Antibody substitutions against a GIY-YIG domain protein

The target is a GIY-YIG domain-containing protein from Hyphomonadaceae: MRDAGPAIWIYMLRCSNGAYYTGTYRGADVTVRVYEHNTRKFADSYTGRYLPVELAWCAASESIIDAVAFERQIKGWSRAKKDALIRGDYDALPALSRNRQQRNTSS

The starting antibody Fv, numbered sequentially along each chain: VH: QVQLQESGPGLVKPSETLSLTCTVSGYSITRFFDWNWIRQPFGKGLEWMGYISSRGGTYFNPSLKNRVTISRDTSKNQFSLKLSSVTAADTAVYYCARTDSMFRLGYWGQGTTVTVSS VL: DIQMTQSPSSLSASVGDRVTITCRASQDISKFLNWYQQKPGKAPKLLIYYASRLQSGVPSRFSGSGSGTDYTFTISSLQPEDIATYFCQQGYTYYSTFGGGTKLEIK

Predicted starting complex, target first:
């Protein structure tokens, strides 16, 4: 039950062209992943064309299944919804509640 | 809009268990983000006590030596704090708060004072 | 665990002054450093997150900067309503750590 820290992150990057990139990361510090993008570890990805990138949004999860599901959901959102997520304007994002309840990981 | 409200007894005797509940409206505690208990002795700084995650996982301040339990009742959208074996040093204002994205504490309850006195 | 050293512990300044408060972390916290304002009898209110980002609805006279272990909070032109205690907080680890606070008074 008690954990030394969160192991799974969902994150969104702002690319140099202003586009958003979403991903998941396992590790102690999501900014290591931001560094990996900026040092071209993922040169073939979208981010490799539009460096530097910066962290626009992140949150931790205990479940890789939940993290991947949420990351896929965010990836499909309009720019307006992604901007609302970044601002913390959750009233504009009612779909989050329904989608989390559909996962079978609720406790 | 998200609101948090602490409730519970304001007076607790030494060696007993302090018990508080946070009632959340406008956001499900089973959704994304974490639900914290934080306390502040009068005129002093803030001390993080622990949180319960959206999945029910619990994490605690090591300095409290396992005296802390955090639980939830998802049907009432509530999460609760128990602090065992209290002393006068546990007299404080107790807050509940939500950890938002970027690990900021964006929403706080108004706080409730608990006095430990015989 | 990560210790936060906040200075000064108290500060007096005049309306219109520039006010600076600092926090030092015992280790690199990757900009996961937040600033809060607390007025007597009230809960803390978030002003700045991720070292330098302004929370929605917060006046632009408040700002933050820093990276690594050293972080600074600034009020560019002190207003009478800014009388409060200010706290920094690291959100880098699963456990949060707060600075000791700075009590700000008007001369």
């Amino acid at each position: 039950m008690r954990d030394a820290g969160p192991a799974i992150w969902i994150y969104m990057l702002r690319c140099s062209n202003g586009a958003y990139y979403t991903g998941t990361y396992r590790g102690a510090d999501v900014t290591v992943r931001v560094y990996e993008h900026n040092t071209r570890k993922f040169a073939d990805s979208y981010t490799g064309r539009y460096l530097p990138v910066e962290l626009a949004w992140c949150a931790a999860s205990e479940s890789i299944i939940d993290a991947v599901a949420f990351e896929r959901q965010i990836k499909g959102w309009s720019r307006a919804k992604k901007d609302a997520l970044i601002r913390g304007d959750y009233d504009a994002l009612p779909a989050l509640s329904r989608n989390r309840q559909q996962r079978n990981t609720s406790s | 809009q998200v609101q948090l409200q602490e409730s519970g007894p304001g007076l607790v005797k030494p060696s007993e268990t302090l018990s508080l509940t946070c009632t959340v409206s406008g956001y499900s505690i089973t959704r994304f983000f974490d639900w914290n208990w934080i306390r502040q002795p009068f005129g002093k700084g803030l001390e993080w006590m622990g949180y319960i995650s959206s999945r029910g996982g619990t994490y605690f301040n090591p300095s409290l030596k396992n005296r802390v339990t955090i639980s939830r009742d998802t049907s009432k959208n509530q999460f609760s704090l128990k602090l065992s074996s209290v002393t006068a040093a546990d007299t404080a204002v107790y807050y509940c708060a939500r950890t938002d994205s970027m690990f900021r504490l964006g929403y706080w309850g108004q706080g409730t004072t608990v006095t430990v006195s015989s | 665990d990560i210790q936060m050293t906040q200075s000064p512990s108290s500060l007096s300044a005049s309306v219109g002054d520039r006010v600076t408060i600092t926090c030092r972390a015992s280790q690199d916290i990757s900009k996961f450093l937040n600033w809060y304002q607390q007025k007597p009898g009230k809960a803390p209110k978030l002003l700045i997150y991720y070292a330098s980002r302004l929370q929605s609805g917060v006046p632009s006279r408040f700002s933050g900067s820093g990276s690594g272990t050293d972080y600074t909070f600034t009020i560019s032109s002190l207003q009478p309503e800014d009388i409060a205690t200010y706290f920094c907080q690291q959100g880098y680890t699963y456990y949060s750590t707060f600075g000791g606070g700075t009590k700000l008074e008007i001369k």

All structures and binding effects here are computed predictions, not experimental measurements.

Problem: VH Gly57 grazes target Glu62, and VL Phe32 packs against target Thr31 and Cys58. What do VH Gly57→Val and VL Phe32→Leu do to the starting design, the first incumbent?

Solution: They bring a large predicted loss, leaving no reliable pose. Valine may strain a loop that needs glycine's flexibility, or leucine may fit less well than the ring.

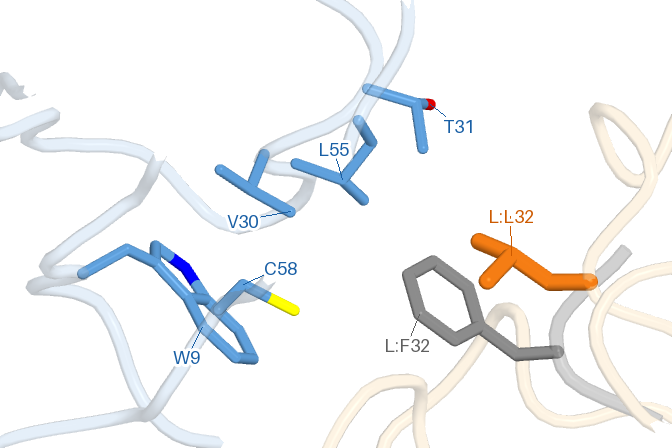
VL Phe32→Leu near target Thr31 and Cys58, with the old side chain gray, the new one orange and target residues blue. Each close-up shows one of several predicted models, with close polar atoms joined by dashes; the text follows the consensus of the predictions, so the two can differ.

Problem: VH Phe33 rests on target Tyr90, while VH Arg104 brushes target Ile86, Arg87 and Gly88. How do VH Phe33→Pro and VH Arg104→Gln fare?

Solution: They are predicted to impair binding severely, and the complex cannot be modelled with confidence. Proline removes an aromatic contact and constrains the backbone, a plausible cause, though the lost arginine may also matter.

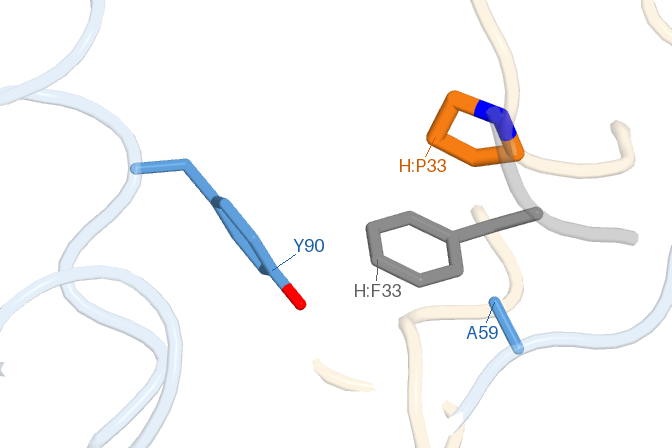
VH Phe33→Pro with target Ala59 and Tyr90.

Problem: VH Thr58 skims target Arg2, and VL Tyr94 lies against target Ala4 and Gly5. What follows from VH Thr58→Ile and VL Tyr94→Phe?

Solution: The score is essentially unchanged, so the incumbent stays. VH Ile58 finds no lasting contact. VL Phe94 still packs on target Ala4, and its backbone hydrogen-bonds to target Arg2, suggesting that the hydroxyl is dispensable.

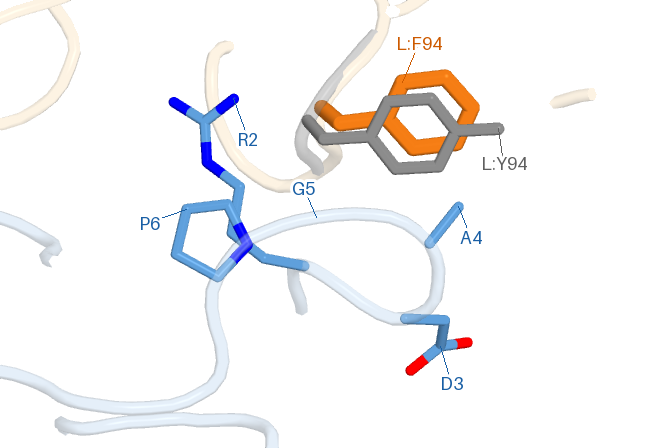
VL Tyr94→Phe beside target Arg2 through Pro6.

Problem: VH Met102, in CDR-H3, packs on target strand residues Leu55, Trp57 and Cys58, pairing backbones with Cys58. VL Tyr92 packs on and hydrogen-bonds to target Asp29. What about VH Met102→Ala with VL Tyr92→Arg?

Solution: The variant scores below the incumbent. The pose shifts, and VH Ala102 only grazes target Cys58 and Ala59. VL Arg92 forms a salt bridge with target Asp29, but this apparently cannot offset the lost strand packing and backbone bond.

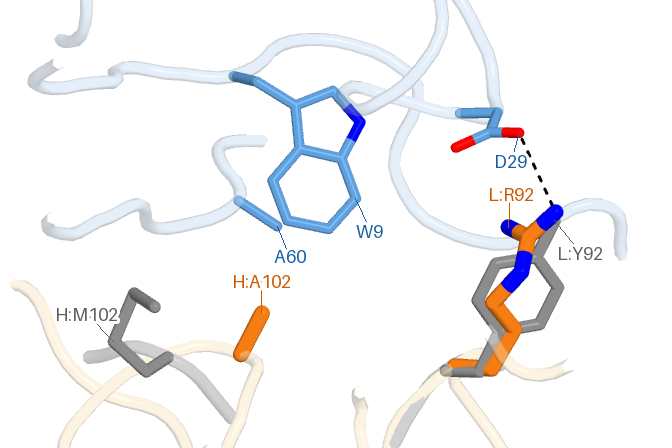
VH Met102→Ala and VL Tyr92→Arg with target Trp9, Asp29 and Ala60, the old binder laid onto the new pose.

Problem: With VH Met102 on the target strand and VL Tyr92 on target Asp29, what do VH Met102→Phe and VL Tyr92→Gln do?

Solution: They are predicted to improve binding, and both enter the incumbent. VH Phe102 preserves methionine's contacts, backbone bond included, and adds target Ala56. VL Gln92 still hydrogen-bonds to target Asp29. The broad ring probably covers the hydrophobic strand better, although neither substitution is tested alone.

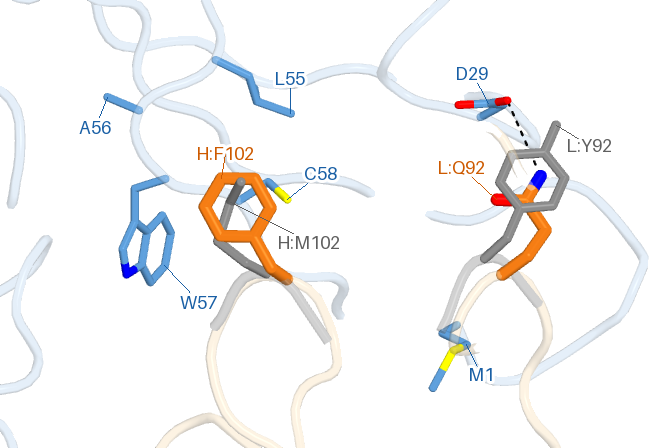
VH Met102→Phe and VL Tyr92→Gln with target Asp29 and Leu55 through Cys58.

Problem: VH Arg55 packs on target Ser63 and makes a salt bridge with target Asp66. VH Phe103 covers target Trp9 and Ala60. Do VH Arg55→His and VH Phe103→Val matter?

Solution: Predicted binding hardly moves, and neither is kept. VH His55 touches target Asp66 without the salt bridge, and VH Val103 retains target Trp9. New contacts elsewhere, including a backbone bond between VH Ser28 and target Leu96, may compensate.

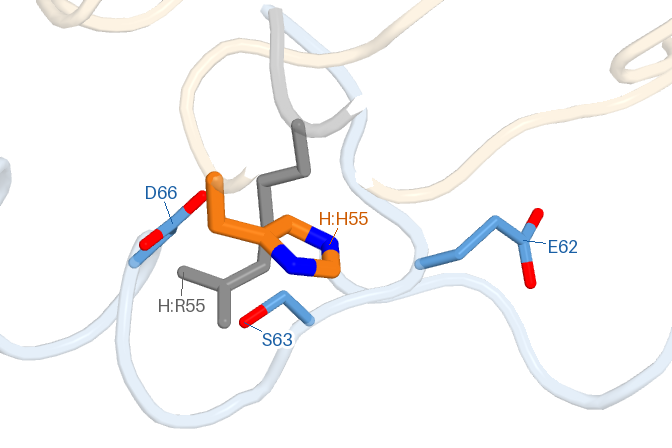
VH Arg55→His with target Glu62, Ser63 and Asp66.

Problem: VH Phe33 now packs on target Trp57 and Tyr90, and VH Arg98 lies against and hydrogen-bonds to that tyrosine. How do VH Phe33→Tyr and VH Arg98→Tyr compare?

Solution: The pair is inferior by the score. VH Tyr33 hydrogen-bonds to target Trp57 but leaves target Tyr90, which VH Tyr98 touches without a hydrogen bond. VH Phe102 also loses its backbone pairing. The added hydroxyl or ring may disturb a closely fitted patch.

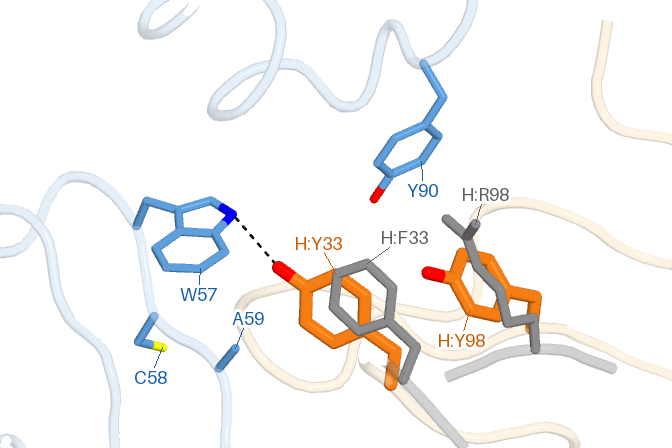
VH Phe33→Tyr and VH Arg98→Tyr with target Trp57, Cys58, Ala59 and Tyr90.

Problem: VH Ser28 lightly touches target Leu96 and Ser97, as VH Arg104 does target Ile86. What comes of VH Ser28→Gln and VH Arg104→Trp?

Solution: They are expected to hurt. VH Gln28 has no stable partner, VH Trp104 merely brushes the target, and VH Tyr27 loses its packing on target Tyr90. These modest changes do not clearly explain the loss.

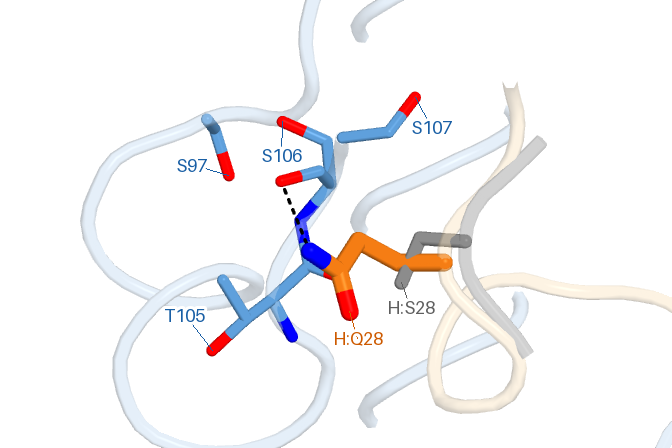
VH Ser28→Gln with target Ser97, Thr105, Ser106 and Ser107.

Problem: VH Asp100 hydrogen-bonds to target Tyr90, and VH Phe102 spans target Leu55 through Cys58. What happens with VH Asp100→Asn and VH Phe102→Ala?

Solution: The variant scores far below the incumbent, with no trustworthy pose. Both trials with alanine at VH 102 lose ground, suggesting that the strand needs a large hydrophobic partner. Neutralizing the aspartate may add to the damage.

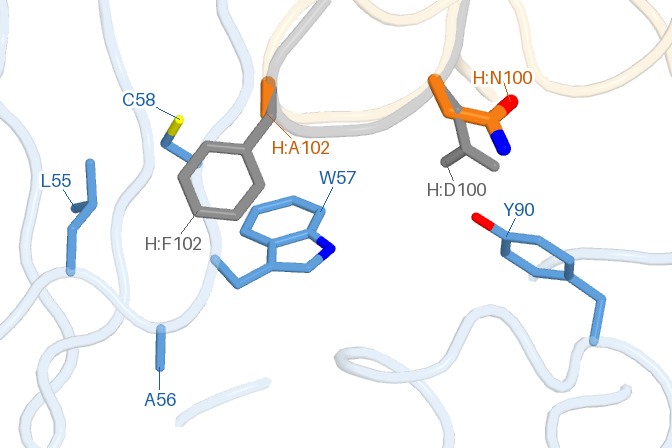
VH Asp100→Asn and VH Phe102→Ala with target Leu55 through Cys58 and Tyr90, the variant laid onto the earlier design's pose.

Problem: VH Phe33 contacts target Trp57 and Tyr90, and VH Tyr107 also leans on that tyrosine. What is the effect of VH Phe33→Ser and VH Tyr107→Trp?

Solution: The result is a predicted loss. The pose moves, VH Ser33 makes no steady contact, and VH Trp107 settles on target Gly88. Both positions give up target Tyr90, so weaker aromatic packing is the likely reason.

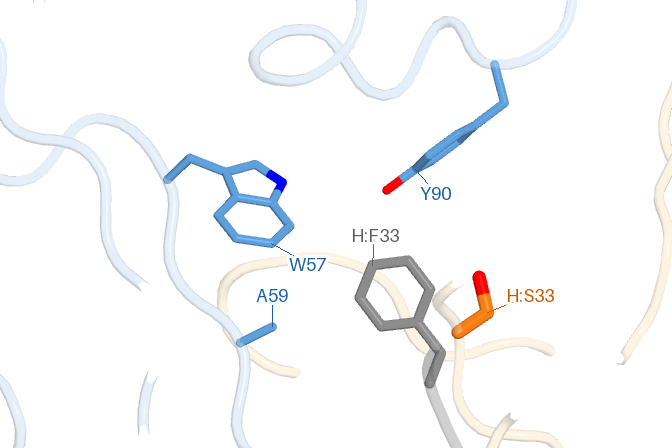
VH Phe33→Ser with target Trp57, Ala59 and Tyr90.

Problem: VH Arg31 hydrogen-bonds to the backbone of target Ala95, and VH Tyr51 grazes target Arg2. Where do VH Arg31→Asn and VH Tyr51→Arg lead?

Solution: They yield a predicted gain, and both are carried forward. VH Asn31 just brushes target Leu96, and VH Arg51 has no consistent target contact, so the contacts leave the gain unexplained. Removing a positive charge near target Arg98 and Arg100 might help.

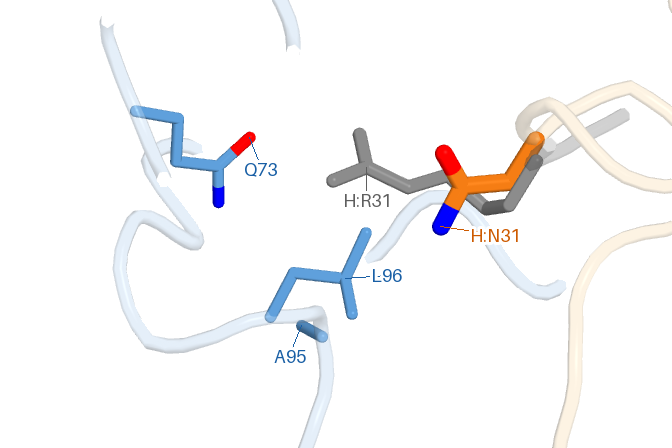
VH Arg31→Asn with target Gln73, Ala95 and Leu96.

Problem: At either end of a short stretch of CDR-H3, VH Arg98 packs on target Tyr90 and VH Ser101 on target Trp57. What do VH Arg98→Leu and VH Ser101→Gly bring?

Solution: The pair is superior by the score and joins the incumbent. Both new residues make only glancing contact, but the pose shifts. VH Val2 reaches target Tyr90, while VH Ser28 pairs backbones with target Leu96 and packs on target Arg98. Smaller side chains may let the antibody seat more closely.

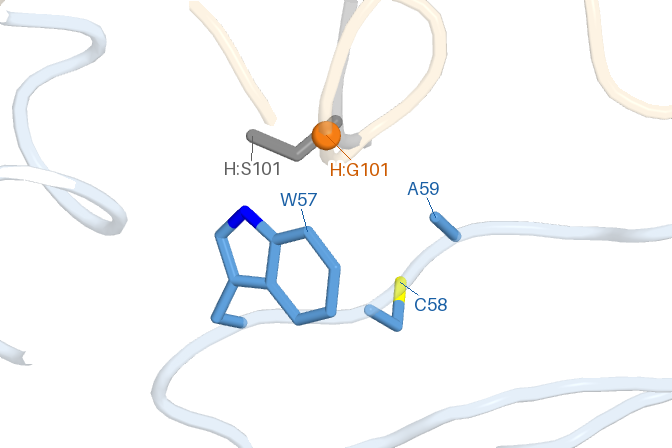
VH Ser101→Gly with target Trp57, Cys58 and Ala59.

Problem: VH Tyr27 packs on target Tyr90 and Leu96. VH Arg55 bonds to target Ser63 and Asp66 but sits near the like-charged target Arg100. How do VH Tyr27→Arg and VH Arg55→Ala fare?

Solution: They score level with the incumbent, which stands. Both new residues scarcely touch the target, while VH Phe33 gains target Phe70. The salt bridge again looks expendable, perhaps because nearby repulsion offsets it.

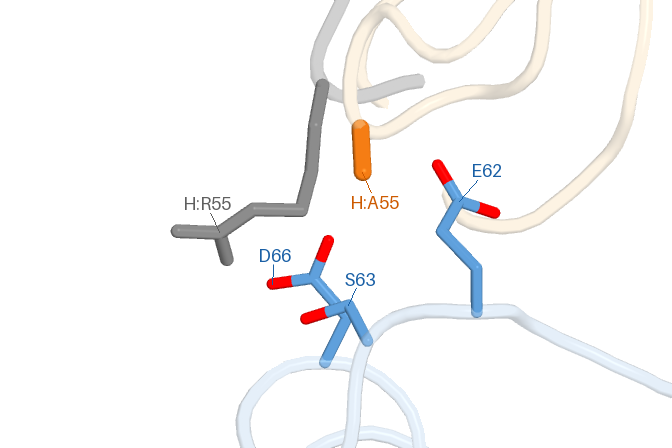
VH Arg55→Ala with target Glu62, Ser63 and Asp66.

Problem: VL Gln27 skims target Asp3, and VL Thr93 skims target Asp3 through Pro6. What do VL Gln27→Glu and VL Thr93→Gln change?

Solution: The prediction is about the same, and neither is adopted. Neither new side chain holds a target contact, so these positions by the target's N-terminal loop probably contribute little.

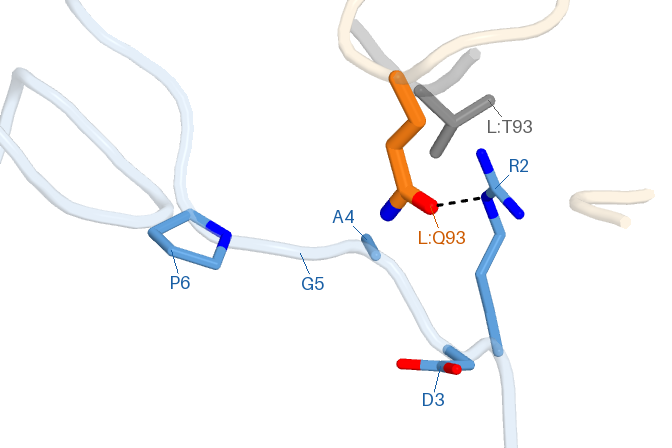
VL Thr93→Gln beside target Arg2 through Pro6.

Problem: VH Ser53 hydrogen-bonds to target Glu62, while VL Asp28 has no steady target partner. What results from VH Ser53→Tyr and VL Asp28→Val?

Solution: The expected effect is neutral, leaving the incumbent in place. VH Tyr53 packs on target Glu62, apparently an even trade for the hydrogen bond, and VL Val28 stays out of contact.

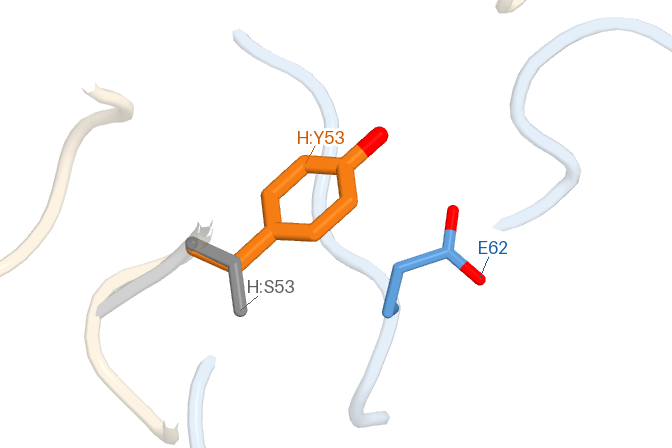
VH Ser53→Tyr with target Glu62.

Problem: VH Phe32 packs on target Ile10, Ala59, Ser61 and Phe70, and VL Gln92 now only brushes target Asp29 and nearby residues. What about VH Phe32→Leu with VL Gln92→Tyr?

Solution: The score shows no clear change, so neither is retained. VH Leu32 packs on target Ile10, Trp57 and Phe70, suggesting that this patch accepts another sizeable hydrophobe. VL Tyr92 restores its original contacts with target Asp29.

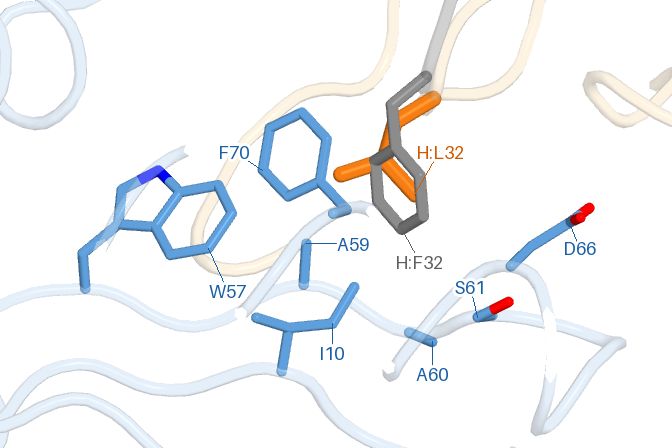
VH Phe32→Leu with target Ile10, Trp57, Ala59, Ser61 and Phe70.

The best design comes from the twelfth trial and scores far above the start. It carries VH Arg31→Asn, Tyr51→Arg, Arg98→Leu, Ser101→Gly and Met102→Phe, plus VL Tyr92→Gln: VH: QVQLQESGPGLVKPSETLSLTCTVSGYSITNFFDWNWIRQPFGKGLEWMGRISSRGGTYFNPSLKNRVTISRDTSKNQFSLKLSSVTAADTAVYYCALTDGFFRLGYWGQGTTVTVSS VL: DIQMTQSPSSLSASVGDRVTITCRASQDISKFLNWYQQKPGKAPKLLIYYASRLQSGVPSRFSGSGSGTDYTFTISSLQPEDIATYFCQQGQTYYSTFGGGTKLEIK

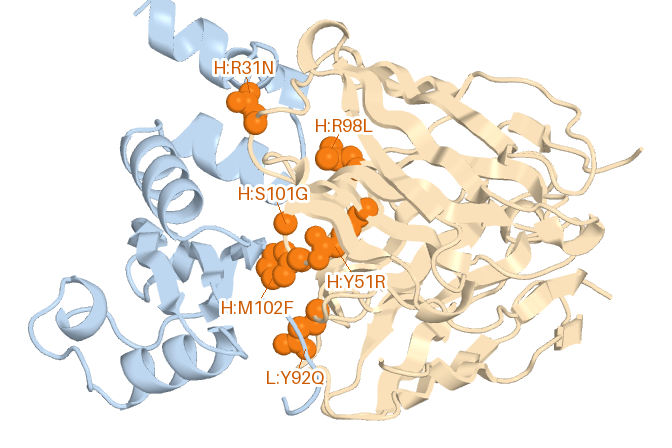
The whole final complex, with the target pale blue, the binder pale orange and side chains that differ from the start as orange spheres.

The predictions favor hydrophobic cover of the target's Leu55 to Cys58 strand and Tyr90, though paired substitutions leave individual credit uncertain. VH 102 wants a large nonpolar side chain, preferably phenylalanine, with its backbone bonded to target Cys58. VH Phe33 links target Trp57 and Tyr90, supported at the tyrosine by VH Asp100 and Tyr107. VH 32 takes phenylalanine or leucine against target Ile10 and Phe70, and VL Phe32 covers target Thr31 and Cys58.

Compact residues at VH 31, 98 and 101 accompany predicted gains, and in the final model VH Ser28, Thr30 and Asn31 hydrogen-bond to the target backbone between Leu96 and Arg100. Contacts with target Glu62, Asp66 and the N-terminal loop appear more negotiable. The predictions argue against alanine at VH 102 and against proline, serine or tyrosine at VH 33, and suggest caution in replacing VH Gly57 or Arg104.